The target is a bacteriocin immunity protein from Lactiplantibacillus: MFLKSKRPAILNQVGDLVQNSTISPAERQLLLAAQKGLASGHYDEQVAQQLKRQLSVLAMNRHLTPAMTSFFIELSRQYLGYGQRGMVSLW

The starting binder is a nanobody, numbered sequentially along its chain: QVQLQESGGGLVQAGGSLRLSCAASGNISSRYVLGWYRQAPGKEREFVAGILLGSTDYADSVKGRFTISRDNAKNTVYLQMNSLKPEDTAVYYCAARDVITDASYWGQGTQVTVSS

Predicted structure:
């Protein structure tokens, strides 16, 4: 079992957002899956990257609510950088 | 606020390849959805491909043949078009949309003509 040195504050917000009455069912489902991954001991970065990819699809289709848009932008800021390079072909 | 300029269009034979570029002016934040649309004569403008934070999406008609990518250092988005068909003939437009404000910006378009 990994000892996680610390969990970024942004991932602690997942539990609060799951309870937020203004988010959509699709958004809530993604957050519940992320919450389960974090509870199951998956790496925080792995969970965050998957959640970011899933939320990006909603963002591209204009399906993010305001609360989730704010969360998505901050999540993307904290997990932006060379960790994303392997997901994007330079073509 | 955001100005877009396409380049790379031209005439190409069926089965060929072409790469479009879209240079964006200013600093584009990571919150912009960048994409390509196309409009053939007599048809509605249609979505081709989009990219946001490394995630991509494609129209079914181009999936597997076209690849969208972004070079953040150059503020440029690319569309690599392979296995081109005459039905890909269109004016291709670069577009940017701010996820937060929903404001959209469009380039002037570049002609792609695929001959048989």
């Amino acid at each position: 079992m990994f000892l996680k040195s610390k969990r970024p504050a942004i991932l602690n917000q997942v539990g609060d957002l799951v309870q937020n009455s203004t988010i959509s069912p699709a958004e809530r489902q993604l957050l519940l899956a992320a919450q389960k991954g974090l509870a199951s001991g998956h790496y925080d970065e792995q969970v965050a990257q998957q959640l970011k990819r899933q939320l990006s699809v909603l963002a591209m289709n204009r399906h993010l609510t305001p609360a989730m848009t704010s969360f998505f932008i901050e999540l993307s800021r904290q997990y932006l950088g060379y960790g994303q390079r392997g997901m994007v072909s330079l073509w | 606020q955001v100005q877009l300029q396409e380049s790379g269009g031209g005439l190409v034979q069926a089965g060929g390849s072409l790469r479009l570029s879209c240079a964006a002016s200013g600093n584009i934040s990571s919150r912009y959805v960048l994409g390509w649309y196309r409009q053939a004569p007599g048809k509605e403008r249609e979505f081709v491909a989009g990219i946001l934070l490394g995630s991509t999406d494609y129209a079914d008609s181009v999936k597997g043949r076209f690849t969208i990518s972004r070079d953040n250092a150059k503020n440029t988005v690319y569309l690599q078009m392979n296995s081109l068909k005459p039905e890909d003939t269109a004016v291709y437009y670069c577009a940017a949309r701010d996820v937060i404000t929903d404001a959209s910006y469009w380039g002037q378009g570049t002609q792609v003509t695929v001959s048989s």

All structures and effects on binding described here come from computation, not experiment.

The starting nanobody has no reliably modelled position on the target, so its L52, in CDR2, has no known partners. What does L52N do?

Prediction: The variant ranks worse, and its position is just as uncertain. The mutation trades a hydrophobic side chain for a polar amide, but no contacts are available to explain the result.

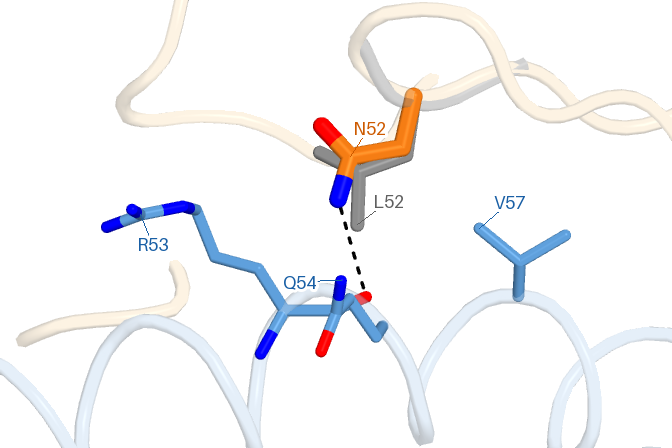
Overlay of L52N near target R53, Q54 and V57, with the old side chain gray, the new one orange and target residues blue. In every panel, a dashed line is a polar contact in that particular model; some don't hold up in repeat predictions, and the text doesn't count them.

Binder G54, also in CDR2, likewise has no established contacts. How does G54Y compare with the start?

Prediction: It ranks worse and remains without a dependable pose. The loop may need glycine's flexibility or lack room for a ring.

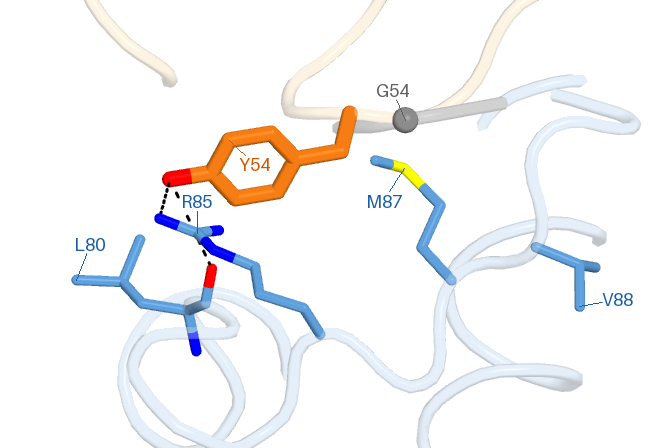
G54Y with target L80, R85, M87 and V88.

At the base of CDR2, binder G50 has no assignable partner either. What follows from adding a branched side chain through G50I?

Prediction: Predicted affinity falls, and the binding mode stays unresolved. Crowding is a possible cause, though no contacts confirm it.

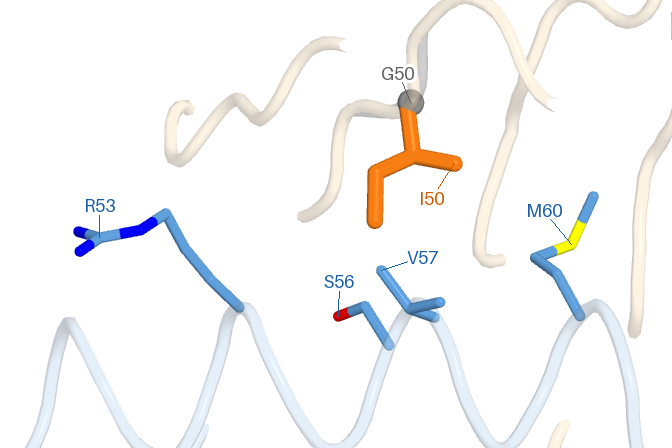
Overlay of G50I near target R53, S56, V57 and M60.

In CDR3, the contacts of binder V99 are also unknown. What is the effect of V99I, which adds one carbon?

Prediction: This variant ranks better and becomes the current lead. A credible pose emerges, with I99 against target A59, T69, F72 and I73. The longer side chain probably fills this largely hydrophobic helical patch more fully.

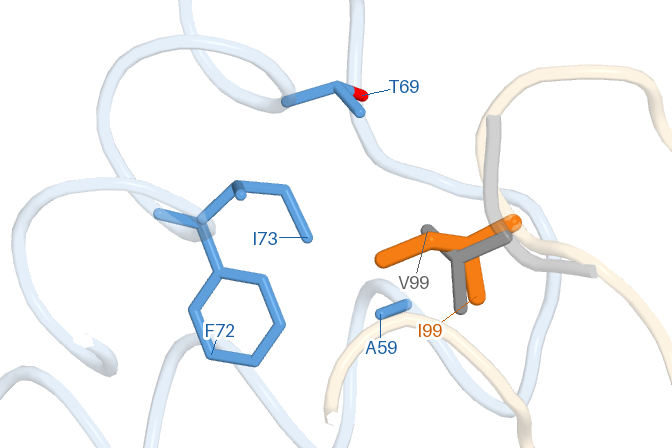
V99I with target A59, T69, F72 and I73.

Binder R97, in CDR3, hydrogen-bonds to the backbone of target A59 and M60 and rests against target R62, despite their like charges. How does R97F fare?

Prediction: It ranks far worse, and the pose becomes unreliable. Phenylalanine removes the charge repulsion, but its ring cannot donate hydrogen bonds, which suggests that the backbone bonds matter more.

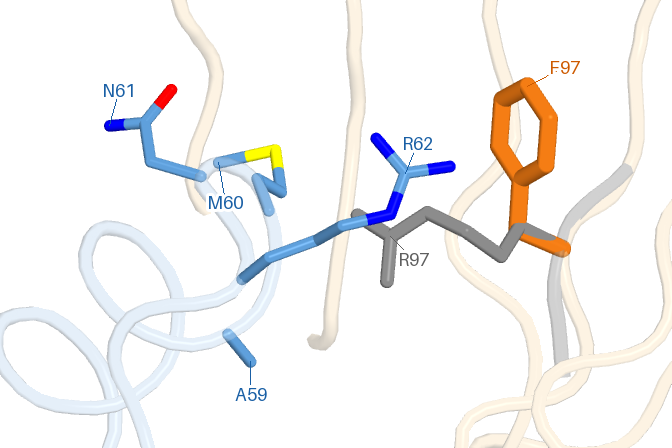
Overlay of R97F near target A59, M60, N61 and R62.

In the current lead, binder L52 lies against target S56, M60 and F72. What happens when L52V shortens it?

Prediction: Predicted affinity rises, and L52V joins V99I in the current lead. V52 keeps all three partners, while binder L53 gains contact with target I73 and binder S104 hydrogen-bonds to target R62. A compact side chain that stays hydrophobic, unlike the earlier asparagine, may let the loops settle more closely.

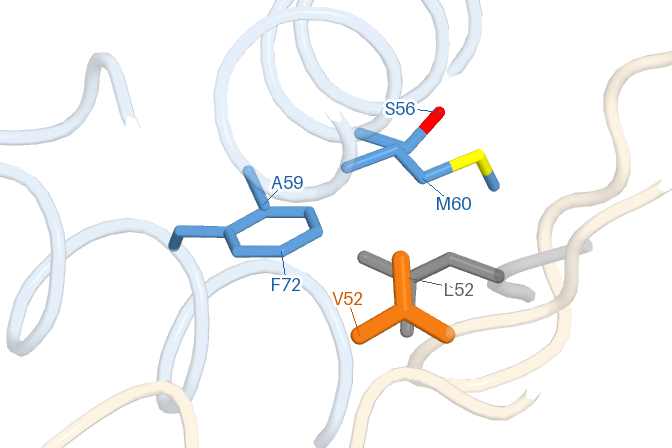
L52V with target S56, A59, M60 and F72.

Binder S55, in CDR2, only grazes target K52, S56 and M60. What does the extra methyl group of S55T bring?

Prediction: The variant ranks worse. T55 meets target R53 and S56 and hydrogen-bonds to S56, but binder L53 loses target I73. Branching next to the backbone may shift the loop, costing more than the new bond returns.

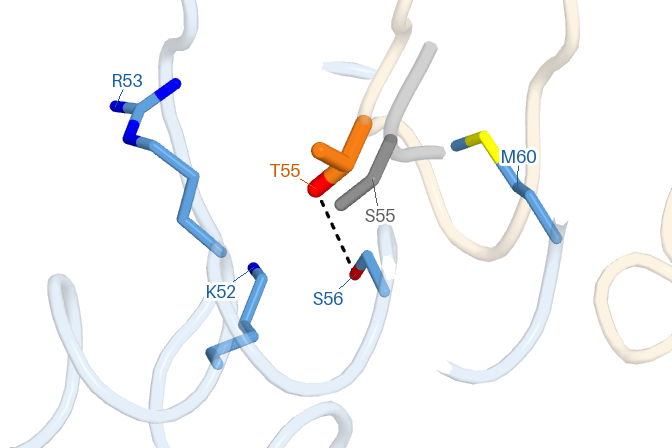
S55T with target K52, R53, S56 and M60.

Binder D57, in CDR2, sits against target V57 and M60. Where does D57P rank?

Prediction: It ranks better and is carried forward in the current lead. P57 touches target S56 as well as V57 and M60. Binder Y37, in the framework, now packs against target M60 and hydrogen-bonds to its backbone, although binder I99 loses target I73. A small, uncharged ring plausibly suits these hydrophobic neighbours better than a carboxylate, and it may also stiffen the backbone.

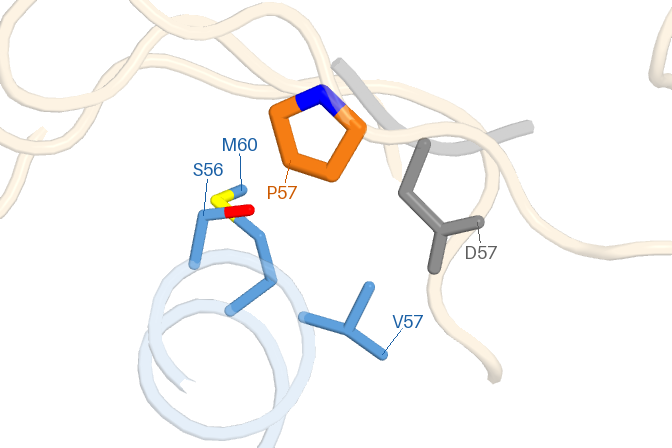
D57P with target S56, V57 and M60.

With binder P57 now against target S56, V57 and M60, how does the aromatic replacement P57F compare?

Prediction: Predicted affinity falls sharply. F57 adds target R53 to those partners and binder I99 regains target I73, but binder Y37 loses both interactions with target M60. The larger ring may hold the framework away from the target, so hydrophobicity alone seems insufficient here.

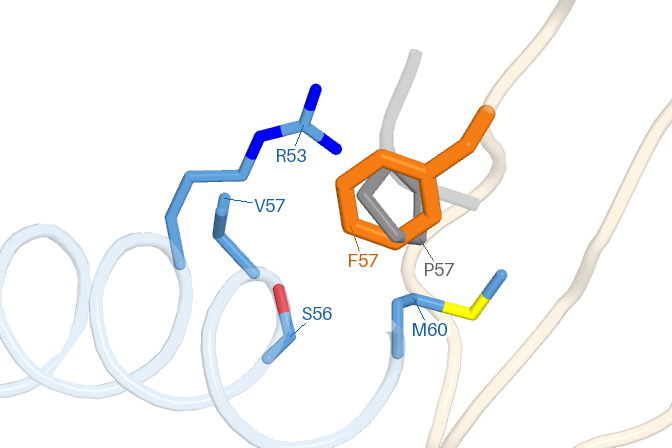
P57F with target R53, S56, V57 and M60.

Binder L53, in CDR2, nestles against target F72, I73 and S76. What comes of L53K?

Prediction: The variant ranks far worse and can no longer be placed with confidence. Lysine probably fits poorly because it brings a charge to a mostly nonpolar patch that leucine covers well.

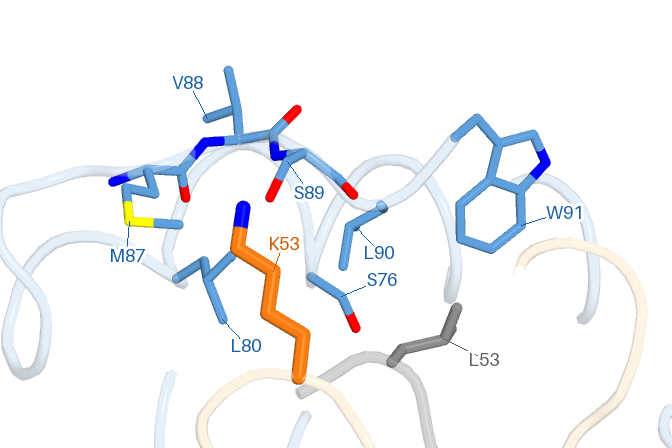
Overlay of L53K near target S76, L80 and M87 through W91.

In the current lead, binder G50 makes only glancing contact with target M60. What does a single methyl group do in G50A?

Prediction: Predicted affinity drops steeply, and no trustworthy pose remains. Since isoleucine also ranks below glycine, this position may have no room for a side chain, or may need glycine's backbone freedom.

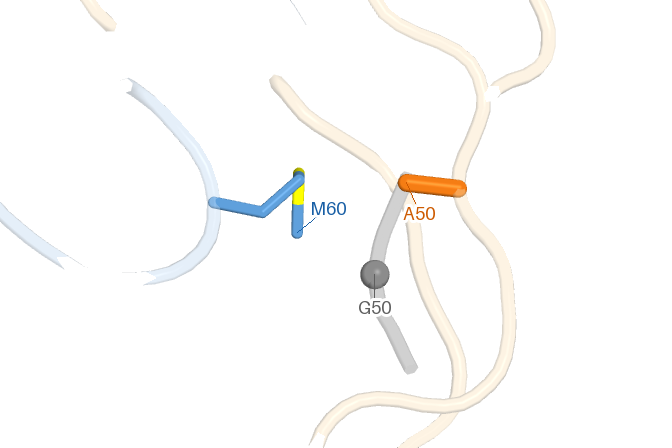
G50A with target M60.

Binder R31, in CDR1, has no consistent contact with the target. What is the outcome of R31N?

Prediction: The ranking is essentially unchanged, and the current lead keeps R31. N31 merely brushes target I73, which suggests a peripheral position where neither side chain contributes much.

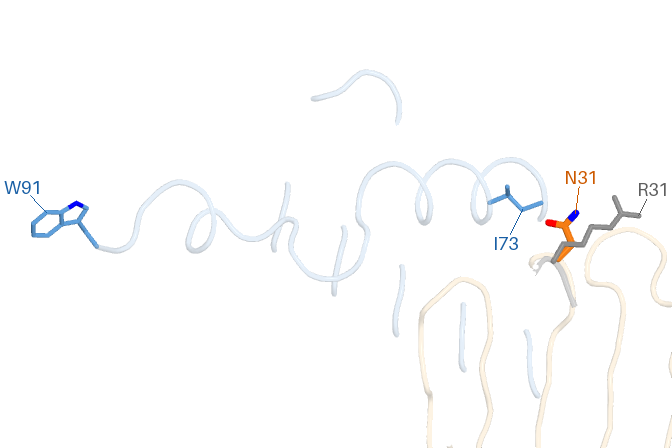
R31N with target I73 and W91.

Binder L34, also in CDR1, has marginal contact with target M60. How does the bulkier L34W perform?

Prediction: It ranks worse. W34 has the same faint contact with M60, so the interface offers no explanation. This position usually faces into a nanobody's core, where tryptophan could disturb the packing.

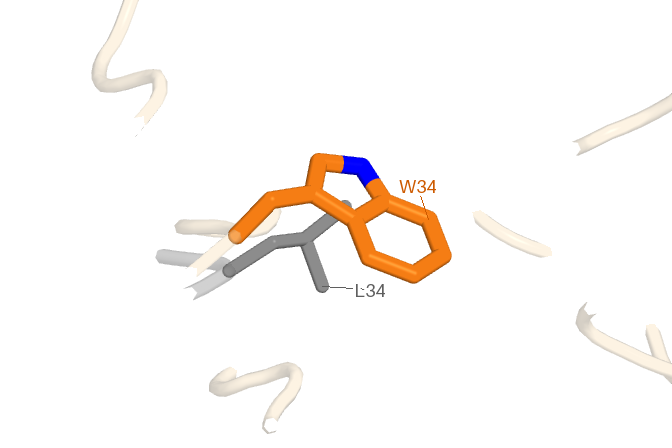
L34W, with no target residue close enough to be drawn.

Binder S55 now lightly touches target K52 and S56. What results from S55R?

Prediction: The variant ranks far worse, with its placement left uncertain. A likely reason is repulsion between arginine and the positive charges of target K52 and nearby R53.

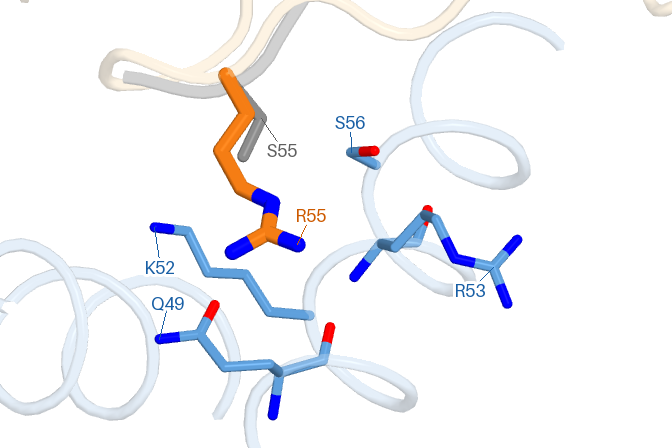
Overlay of S55R near target Q49, K52, R53 and S56.

Binder L53 still contacts target F72, I73 and S76. How does L53W, uncharged but much larger, affect the design?

Prediction: A large fall in predicted affinity comes with the loss of a reliable pose. Taken with the lysine result, this suggests that the patch needs both nonpolar character and roughly leucine's size.

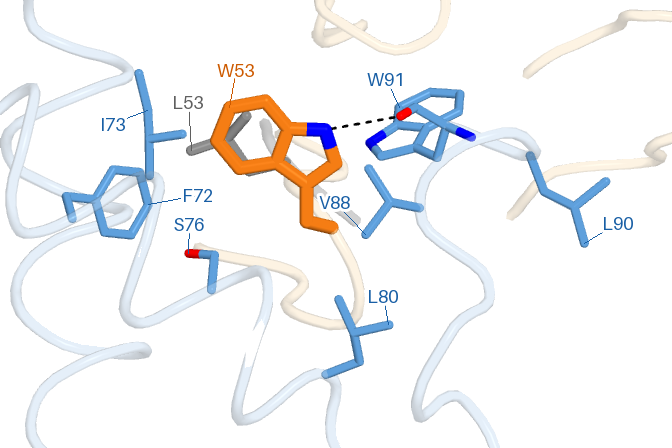
L53W with target F72, I73, S76, L80, V88, L90 and W91.

Binder S55 remains in slight contact with target K52 and S56. What does the neutral amide of S55Q do?

Prediction: This variant ranks better and becomes the current lead. Q55 packs against both K52 and S56, although binder V52 loses target M60 and binder I99 loses target F72. Glutamine plausibly supplies reach without arginine's charge or threonine's branching near the backbone.

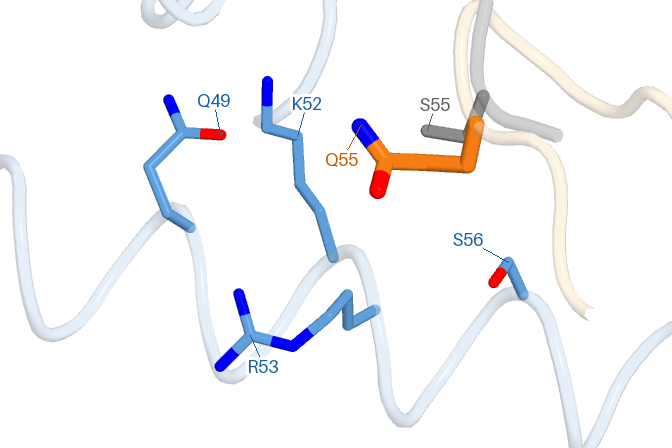
S55Q with target Q49, K52, R53 and S56.

The best design overall carries L52V/S55Q/D57P/V99I, ranks far better than the start and has a confidently predicted interface: QVQLQESGGGLVQAGGSLRLSCAASGNISSRYVLGWYRQAPGKEREFVAGIVLGQTPYADSVKGRFTISRDNAKNTVYLQMNSLKPEDTAVYYCAARDIITDASYWGQGTQVTVSS

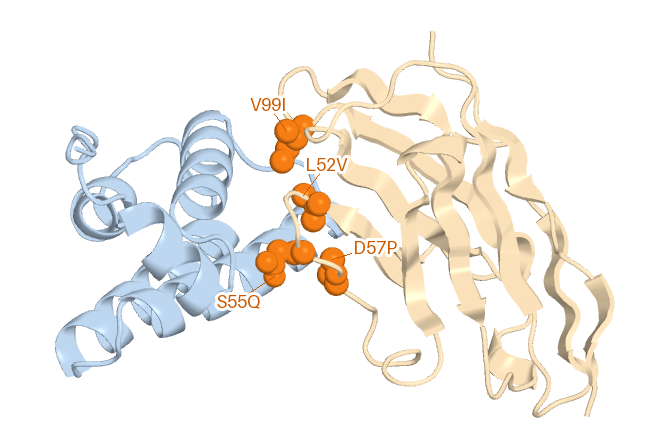
The final complex, with the target pale blue, the binder pale orange and the side chains that differ from the start as orange spheres.

In the final model, the target offers a mostly helical surface with two hydrophobic areas. Target M60 is surrounded by binder V33, Y37, F47 and P57, with Y37 also hydrogen-bonding to its backbone and P57 reaching target S56 and V57. On the neighbouring patch, binder V52 and L53 share target F72, L53 and I100 share I73, and I99 rests on T69. Polar contacts border these areas: binder Q55 lies along target K52 and S56, binder R97 hydrogen-bonds to the backbone of target A59 and touches H63, and binder D102 hydrogen-bonds to H63. Binder V33, Y37, F47, I100 and D102 are never mutated, so their importance rests on modelled contacts alone.

The predictions favor closely fitted aliphatic side chains on the binder: valine at 52, leucine at 53, proline at 57 and isoleucine at 99. They also favor glutamine's long, neutral side chain at 55, arginine's hydrogen-bond donors at 97, and glycine at 50 and, on weaker evidence, at 54. They weigh against large aromatics at 34, 53, 54, 57 and 97, positive charge at 53 or 55, asparagine at 52 and threonine at 55. An added contact appears useful only when the rest of the interface can accommodate it, as the predicted losses with S55T and P57F suggest.